The starting design was a 63-residue helical minibinder, modelled lying across the strands and an adjoining loop of a PaaI family thioesterase from Alphaproteobacteria. Every structure and outcome here came from computing and assessing model interfaces, and none was measured.

The target sequence was: MIATALDRIPMPPVAKLLGWRVVDARPQEGWIRIVFDGKQDFCNPAGFVQGGMLSAMLDDTMGPAVFVMTEGRLFTTTITMNVNFLAPARPGPITGEATVTQLGKTIAFVEGRLTAAEGTLLATATSSIRLVEAAQALR

The starting binder was: SAFIASLSDDEARELLADLVEEMFENPPKSKKNRKAQAAVILEVAEEHGIPLGPLRAYLEAQQ

Predicted complex (target, then binder):
């Protein structure tokens, strides 16, 4: 377990649903790796994890990359996310990786990807993220 | 986006002002990120009816 600023906040219900776990992080580089549980309950009738669920996994990788990079000082709200679905995702572990490509005062830009346990690239994404001071957000 | 539509007009004006200031003071280093920032500014302005004047042409050129 890698200790990060994420250890200081309660786990949101969506992270619990997705089986979200931080595997590794390099906060100074704005990089994070997270594993998710691609549950059977997330599948369409063809047996593939639905793209909407993959998008949720990407969002829950890219936002945390910013949060750990700022050491929990900034909360994040996704403004836009663009996703390319590259291969069908079967149930099982799904690994998310994200890198903050630029951290501004108001907005951050992040790239993310999902890979299957065997290494297949499932999806890529870019995101623009609004930054809000955590102290201000808690008022 | 649904996020932008959910903002009050005052919140949208503040976000737009902050983004424009950041664009001049610390522009994104990559063309991809400058394009993404410009797209957000254009969307905020359009959703909330905020006139951009000459800035609109500059932002559209980033697309």
């Amino acid at each position: 377990m890698i200790a990060t600023a994420l250890d200081r906040i309660p786990m949101p219900p969506v992270a619990k649903l997705l089986g979200w776990r931080v595997v590794d992080a390099r906060p100074q580089e704005g990089w994070i790796r997270i594993v998710f549980d691609g549950k059977q309950d997330f599948c369409n009738p063809a047996g593939f994890v639905q793209g909407g669920m993959l998008s949720a996994m990407l969002d829950d990788t890219m936002g945390p990359a910013v949060f750990v990079m700022t050491e929990g000082r900034l909360f994040t709200t996704t403004i836009t996310m663009n996703v390319n679905f590259l291969a069908p995702a079967r149930p099982g572990p799904i690994t998310g990786e994200a890198t903050v490509t630029q951290l501004g005062k108001t907005i951050a830009f992040v790239e993310g990807r999902l890979t299957a346990a065997e290494g297949t690239l499932l999806a890529t994404a870019t995101s623009s993220i609004r930054l809000v001071e955590a102290a201000q957000a808690l008022r | 986006s649904a996020f932008i539509a959910s903002l009050s007009d005052d919140e949208a004006r503040e976000l737009l002002a902050d983004l424009v200031e950041e664009m001049f003071e610390n522009p994104p280093k990559s063309k991809k990120n400058r394009k993404a920032q410009a797209a957000v500014i254009l969307e905020v302005a359009e959703e909330h009816g905020i006139p951009l004047g000459p800035l609109r042409a500059y932002l559209e050129a980033q697309q």

In the binder's first helix, Phe3 and Ile4 covered target Ile79, while nearby Ser1 hydrogen-bonded to that residue's backbone. The second helix brought Leu19 and Glu22 to the target stretch from Gly104 to Ile107. The third crossed target Phe109, with binder Asn33 hydrogen-bonded to target Thr101 and binder Lys32 salt-bridged to target Glu111. Each trial altered the best design so far, which we will call the template.

The first trial made the change Gln37Phe, and the variant was predicted to bind better than the template. In the third helix, glutamine had rested against target Phe109. Phenylalanine kept that contact and reached target Ile107, which binder Val40 now also met, although binder Pro28 left Phe109. An aromatic ring probably suited this hydrophobic patch better than a polar amide. The variant became the template.

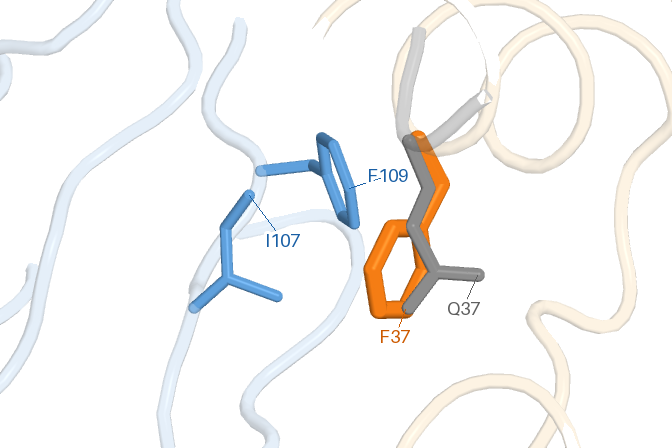
Gln37Phe is shown beside target Ile107 and Phe109, with the old side chain gray, the new one orange and target residues blue. Dashes in these pictures mark polar contacts in a single prediction; the description keeps to bonds found in a majority of the models.

Trial 2 combined Ala2Ser, Leu19Phe and Leu55Phe, and binding was expected to increase. Positions 2 and 55 had no lasting contact with the target. At 19, leucine had lain against target Thr106 and Ile107, and the larger ring extended to Ile79 as well, while binder Glu22 lost its packing on Thr106. Fuller hydrophobic coverage was a plausible cause, though Phe19 was never tested alone. All three changes were carried forward.

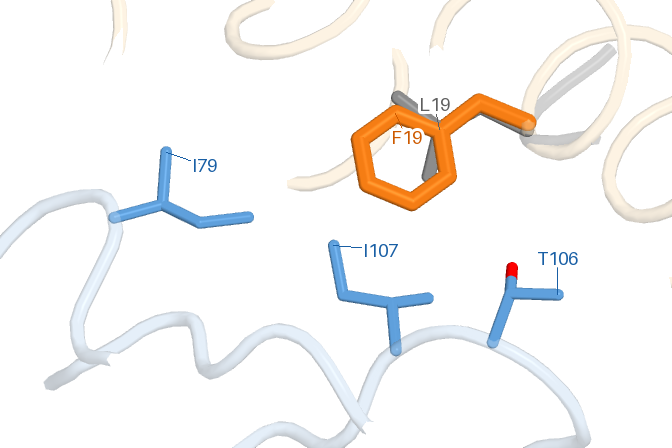
Leu19Phe is shown with target Ile79, Thr106 and Ile107.

With Val20Ile in place for trial 3, the binder roughly matched the template in the predictions. Neither side chain engaged the target from this second-helix position, so the extra carbon apparently had little to add. The template stayed as it was.

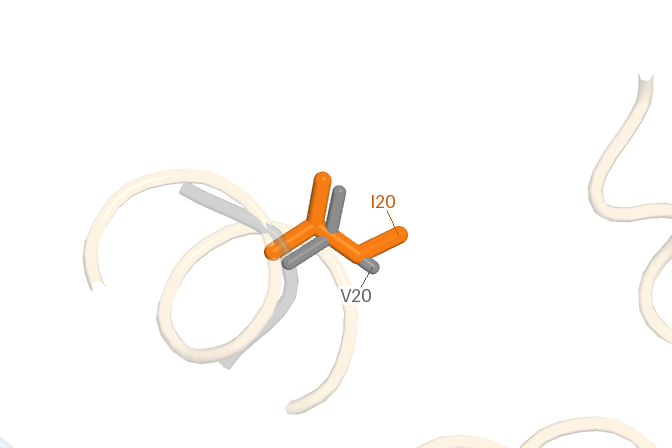
Val20Ile is shown with no target residue close enough to draw.

Trial 4 paired Asn26Thr with Asn33Asp, and the computation placed it about level with the template. Loop position 26 remained clear of the target. Aspartate, nearly the same shape as asparagine but negatively charged, preserved the hydrogen bond to target Thr101 and the contact with Phe109. The pair was not kept.

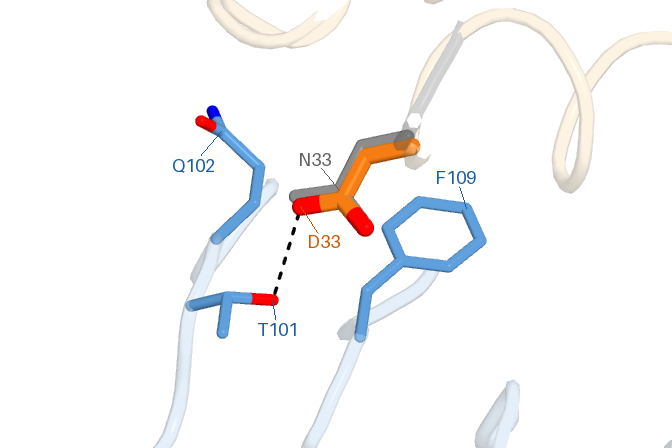
Asn33Asp is shown with target Thr101, Gln102 and Phe109.

Trial 5 paired Asn33Asp with Pro54Arg, and this variant was predicted to bind better than the template. Asp33 again kept the asparagine's contacts, and loop position 54 made no steady contact either way. The contacts did not explain the gain, and since Asp33 had also appeared in a level result, it could not take the credit alone. Both changes entered the template.

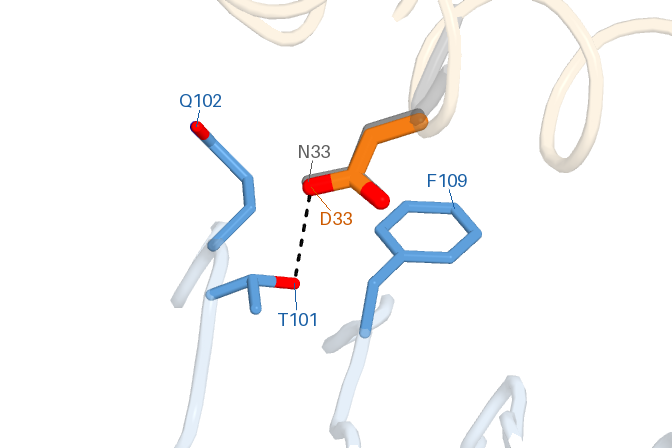
Asn33Asp is shown among target Thr101, Gln102 and Phe109.

Trial 6 brought together Leu15Ile, Glu22Lys and Lys32Glu, and binding was expected to fall sharply. The model could no longer place the binder with confidence. In the template, Leu15 had leaned on target Arg130, and Glu22 had hydrogen-bonded to the backbone of target Lys105 and Thr106 and to the Thr106 side chain. A carboxylate can accept bonds from backbone amides, which lysine's amino group cannot. Glutamate at 32 would also face the like charge of target Glu111. Either charge reversal might have hurt, and the variant was discarded.

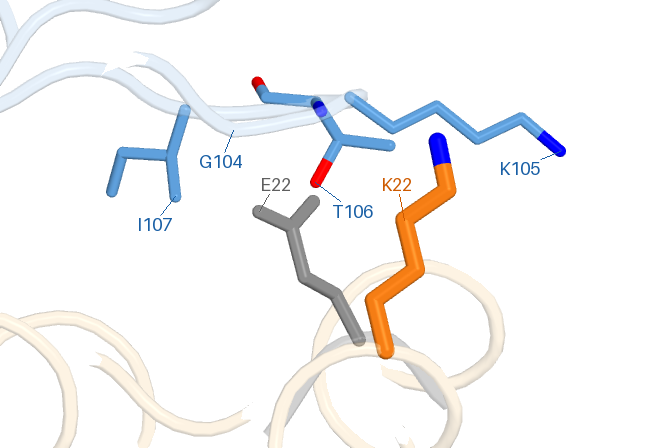
Glu22Lys, laid onto the earlier design's pose, is shown with target Gly104, Lys105, Thr106 and Ile107.

Carrying Asp18Glu, the binder of trial 7 was computed to perform about as well as the template. Aspartate had rested on target Thr106, whereas the longer glutamate only grazed it, suggesting that this packing mattered little. Asp18 was retained.

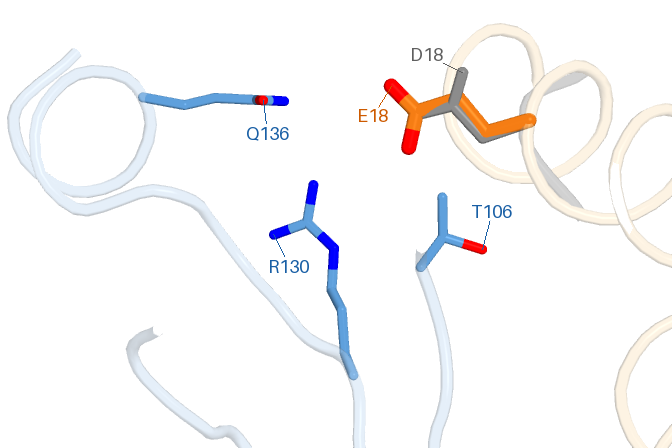
Asp18Glu is shown with target Thr106, Arg130 and Gln136.

Trial 8 introduced Phe37Leu and Glu43Asp, and the prediction put it below the template. Leucine still met target Ile107 and Phe109, and binder Glu22 gained contact with Ile107, but the shorter acid at 43 lost a faint touch on target Thr80. Leucine may have covered the patch less fully than a ring, although the two changes were not separated. Neither was kept.

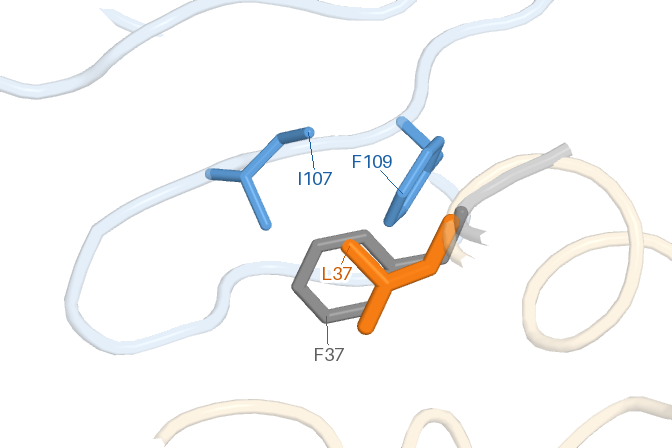
Phe37Leu is shown with target Ile107 and Phe109.

In trial 9, Asp18Ala with Val40Met was predicted to bind far worse than the template, and no reliable placement emerged. Asp18 had contacted target Thr106, and Val40 had sat against target Ile79. A long methionine may have crowded a spot fitted to compact valine, but the missing aspartate could also have mattered. The template stood.

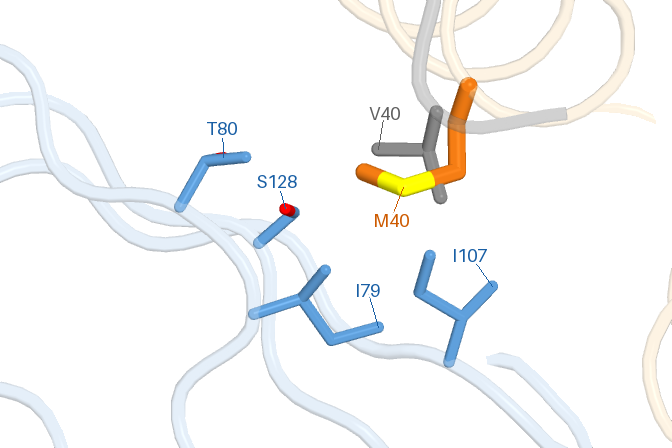
Val40Met is shown with target Ile79, Thr80, Ile107 and Ser128.

Trial 10 combined Phe3Tyr, Glu22His and Asp33Asn, and expected binding dropped steeply, leaving the binder's position uncertain. Phe3 had covered target Thr77 and Ile79, where tyrosine would add a polar hydroxyl. Asparagine at 33 had bonded to target Thr101 in earlier designs, so it seemed a less likely cause than histidine, a poor mimic of the carboxylate that held the target loop. All three were dropped.

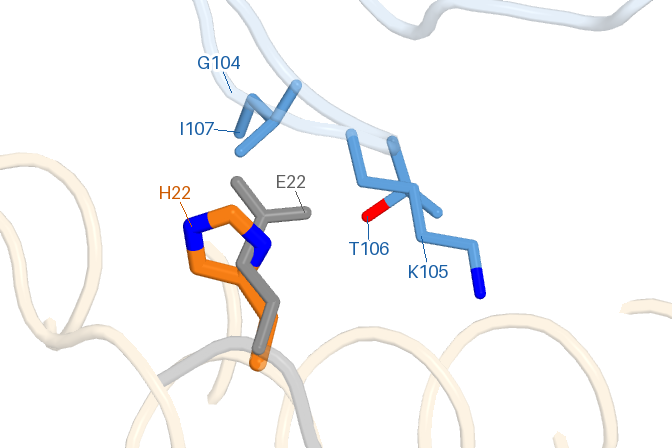
Glu22His is shown with target Gly104, Lys105, Thr106 and Ile107.

With Glu22Lys and Lys32Tyr, the binder of trial 11 fell far short of the template in the predictions. Again there was no dependable model of the complex. The changes removed both the acid that bonded to the target loop and the positive partner of target Glu111, so the loss could not be assigned to either alone. The variant was set aside.

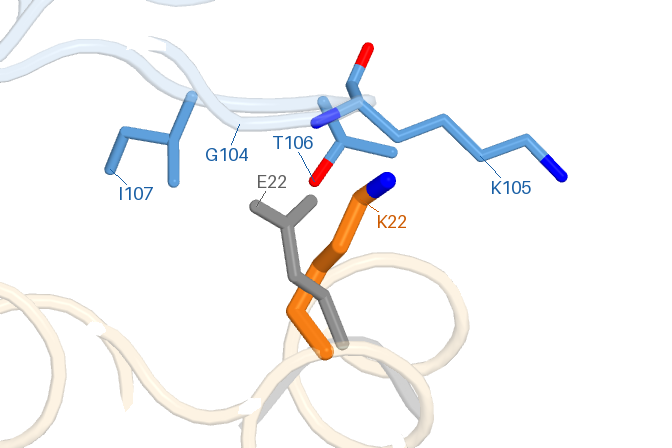
Glu22Lys, overlaid on the earlier design's pose, is shown beside target Gly104, Lys105, Thr106 and Ile107.

Trial 12 made the changes Lys29Arg, Lys32Leu and Asp33Asn, and it was computed to rank below the template. Loop residue 29 went from brushing target Gln102 to making a backbone hydrogen bond with it, while binder Pro28 lost touch with Gln102. Asn33 kept the aspartate's contacts. Uncharged Leu32, however, only skimmed target Glu111, so the lost salt bridge was a likely contributor. The template was unchanged.

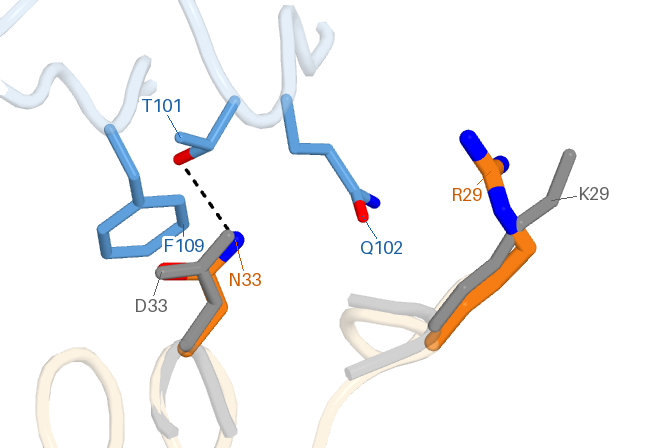
Asp33Asn and Lys29Arg are shown with target Thr101, Gln102 and Phe109.

Trial 13 joined Ile4Phe to Glu22Asp, and the variant was predicted to bind far worse than the template. Phe4 still lay on target Ile79, and Asp22 kept the loop hydrogen bonds, though it traded packing on Gly104 for Thr106. Elsewhere, binder Val40 gained target Ile107, but Ser1 lost its bond to Ile79 and Phe19 lost both Ile79 and Ile107. The bulkier ring or the shorter acid may have shifted the helices out of their fit. Neither change survived.

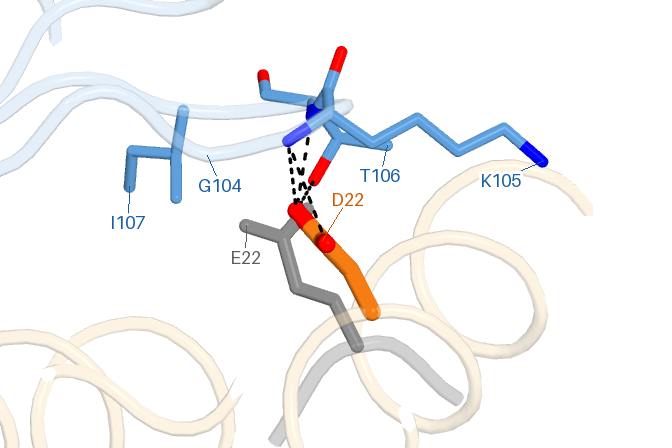
Glu22Asp is shown with target Gly104, Lys105, Thr106 and Ile107.

For trial 14, with Leu15Ile and Asp33Trp, binding was expected to decrease. Isoleucine stayed against target Arg130. Tryptophan kept the Thr101 hydrogen bond and Phe109 contact and spread onto target Glu111 and Thr126, while binder Pro28 came away from Phe109. The broader contact brought no net benefit, perhaps because the large ring disturbed its neighbours. The pair was rejected.

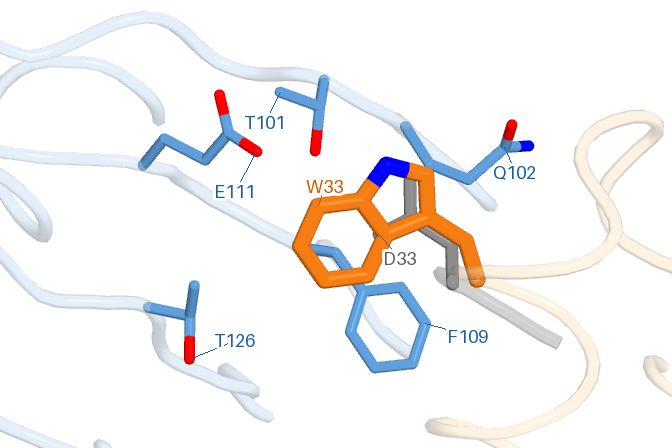
Asp33Trp is shown with target Thr101, Gln102, Phe109, Glu111 and Thr126.

With Glu21Arg and Met23Tyr in trial 15, the binder was predicted to outperform the template. Neither second-helix position held any steady contact with the target before or after, so the contacts offered no explanation. An effect on the binder's own fold or charge was possible. This variant became the template.

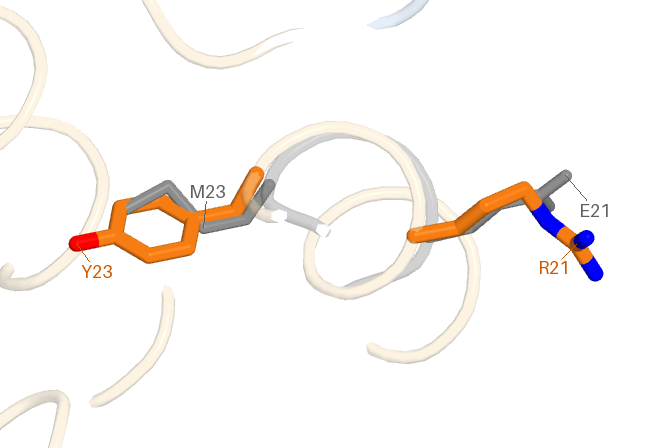
Glu21Arg and Met23Tyr are shown with no target residue near enough to draw.

Trial 16 tried Asp18Lys with Pro27Leu, and the computation put it far below the template, with no trustworthy binding position. Asp18 had only grazed target Thr106, and Pro27 target Gln102, so lost contacts explained little. Removing proline may have loosened the binder's loop, or a positive charge may have been unwelcome near target Arg130. Both were discarded.

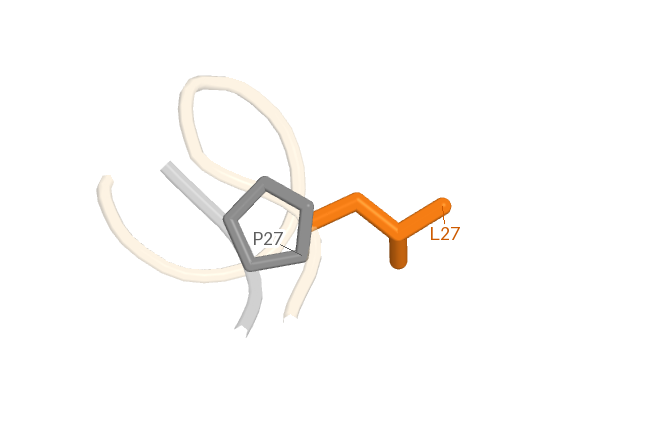
Pro27Leu is laid onto the earlier design's pose, with no target residue close enough to draw.

Trial 17 combined Asp33Phe and Phe37Leu, and it was predicted to bind far worse than the template. Phe33 lay against target Thr101, Gln102 and Phe109 but could not keep the Thr101 hydrogen bond. Leu37 still touched target Ile107 and Phe109. Binder Asp18 regained Thr106, yet Pro28 left Phe109 and Lys29 lost its backbone bond to Gln102. Bulk at 33 may again have displaced the binder's loop, compounding a smaller side chain at 37. Neither was adopted.

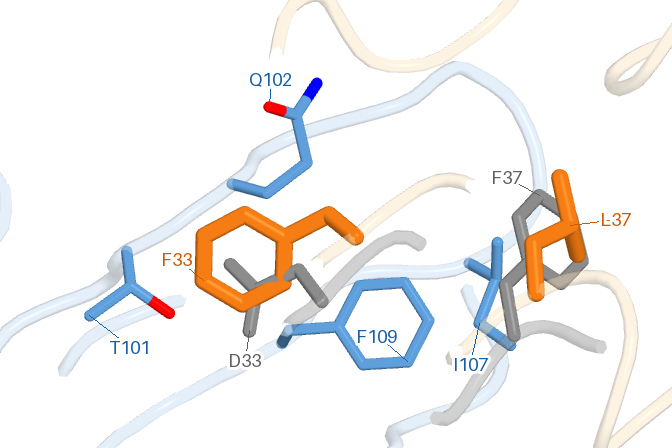
Asp33Phe and Phe37Leu are shown with target Thr101, Gln102, Ile107 and Phe109.

The best design overall was therefore that of trial 15, carrying Ala2Ser, Leu19Phe, Glu21Arg, Met23Tyr, Asn33Asp, Gln37Phe, Pro54Arg and Leu55Phe. It was predicted to bind far better than the starting design, with a confidently modelled interface.

Its sequence was: SSFIASLSDDEARELLADFVREYFENPPKSKKDRKAFAAVILEVAEEHGIPLGRFRAYLEAQQ

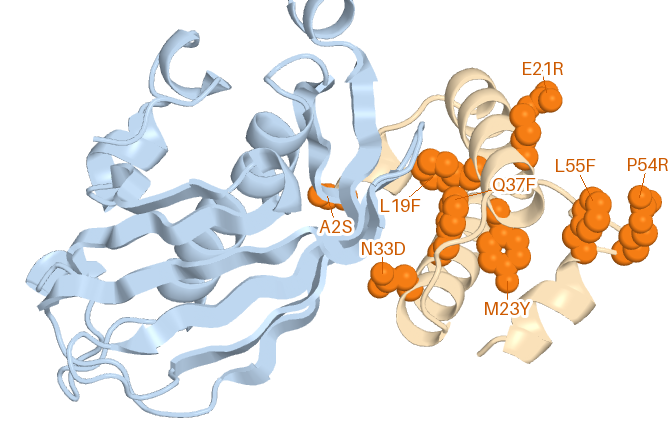
The whole final complex is shown with the target pale blue, the binder pale orange and the side chains that differ from the start as orange spheres.

Overall, the predictions favored hydrophobic cover for target Ile79, Ile107 and Phe109, supplied by aromatic rings at binder positions 3, 19 and 37 alongside the smaller Ile4, Ala36 and Val40. Phe37 had the clearest support, as the only gain made by a single change. Around that core, they favored glutamate at 22 for the target's Lys105–Thr106 loop, lysine at 32 opposite target Glu111, and a small hydrogen-bonding residue at 33, aspartate or asparagine, for target Thr101.

The changes to avoid were less certain, because each came in combination. Still, every variant that replaced Glu22 or Lys32, put an aromatic ring at 33 or reduced Phe37 to leucine was predicted to bind worse, as were those that enlarged position 3, 4 or 40, removed the acid at 18 or replaced Pro27. The predictions favored filling out the hydrophobic patch while keeping the size and charge of the side chains that held its polar rim.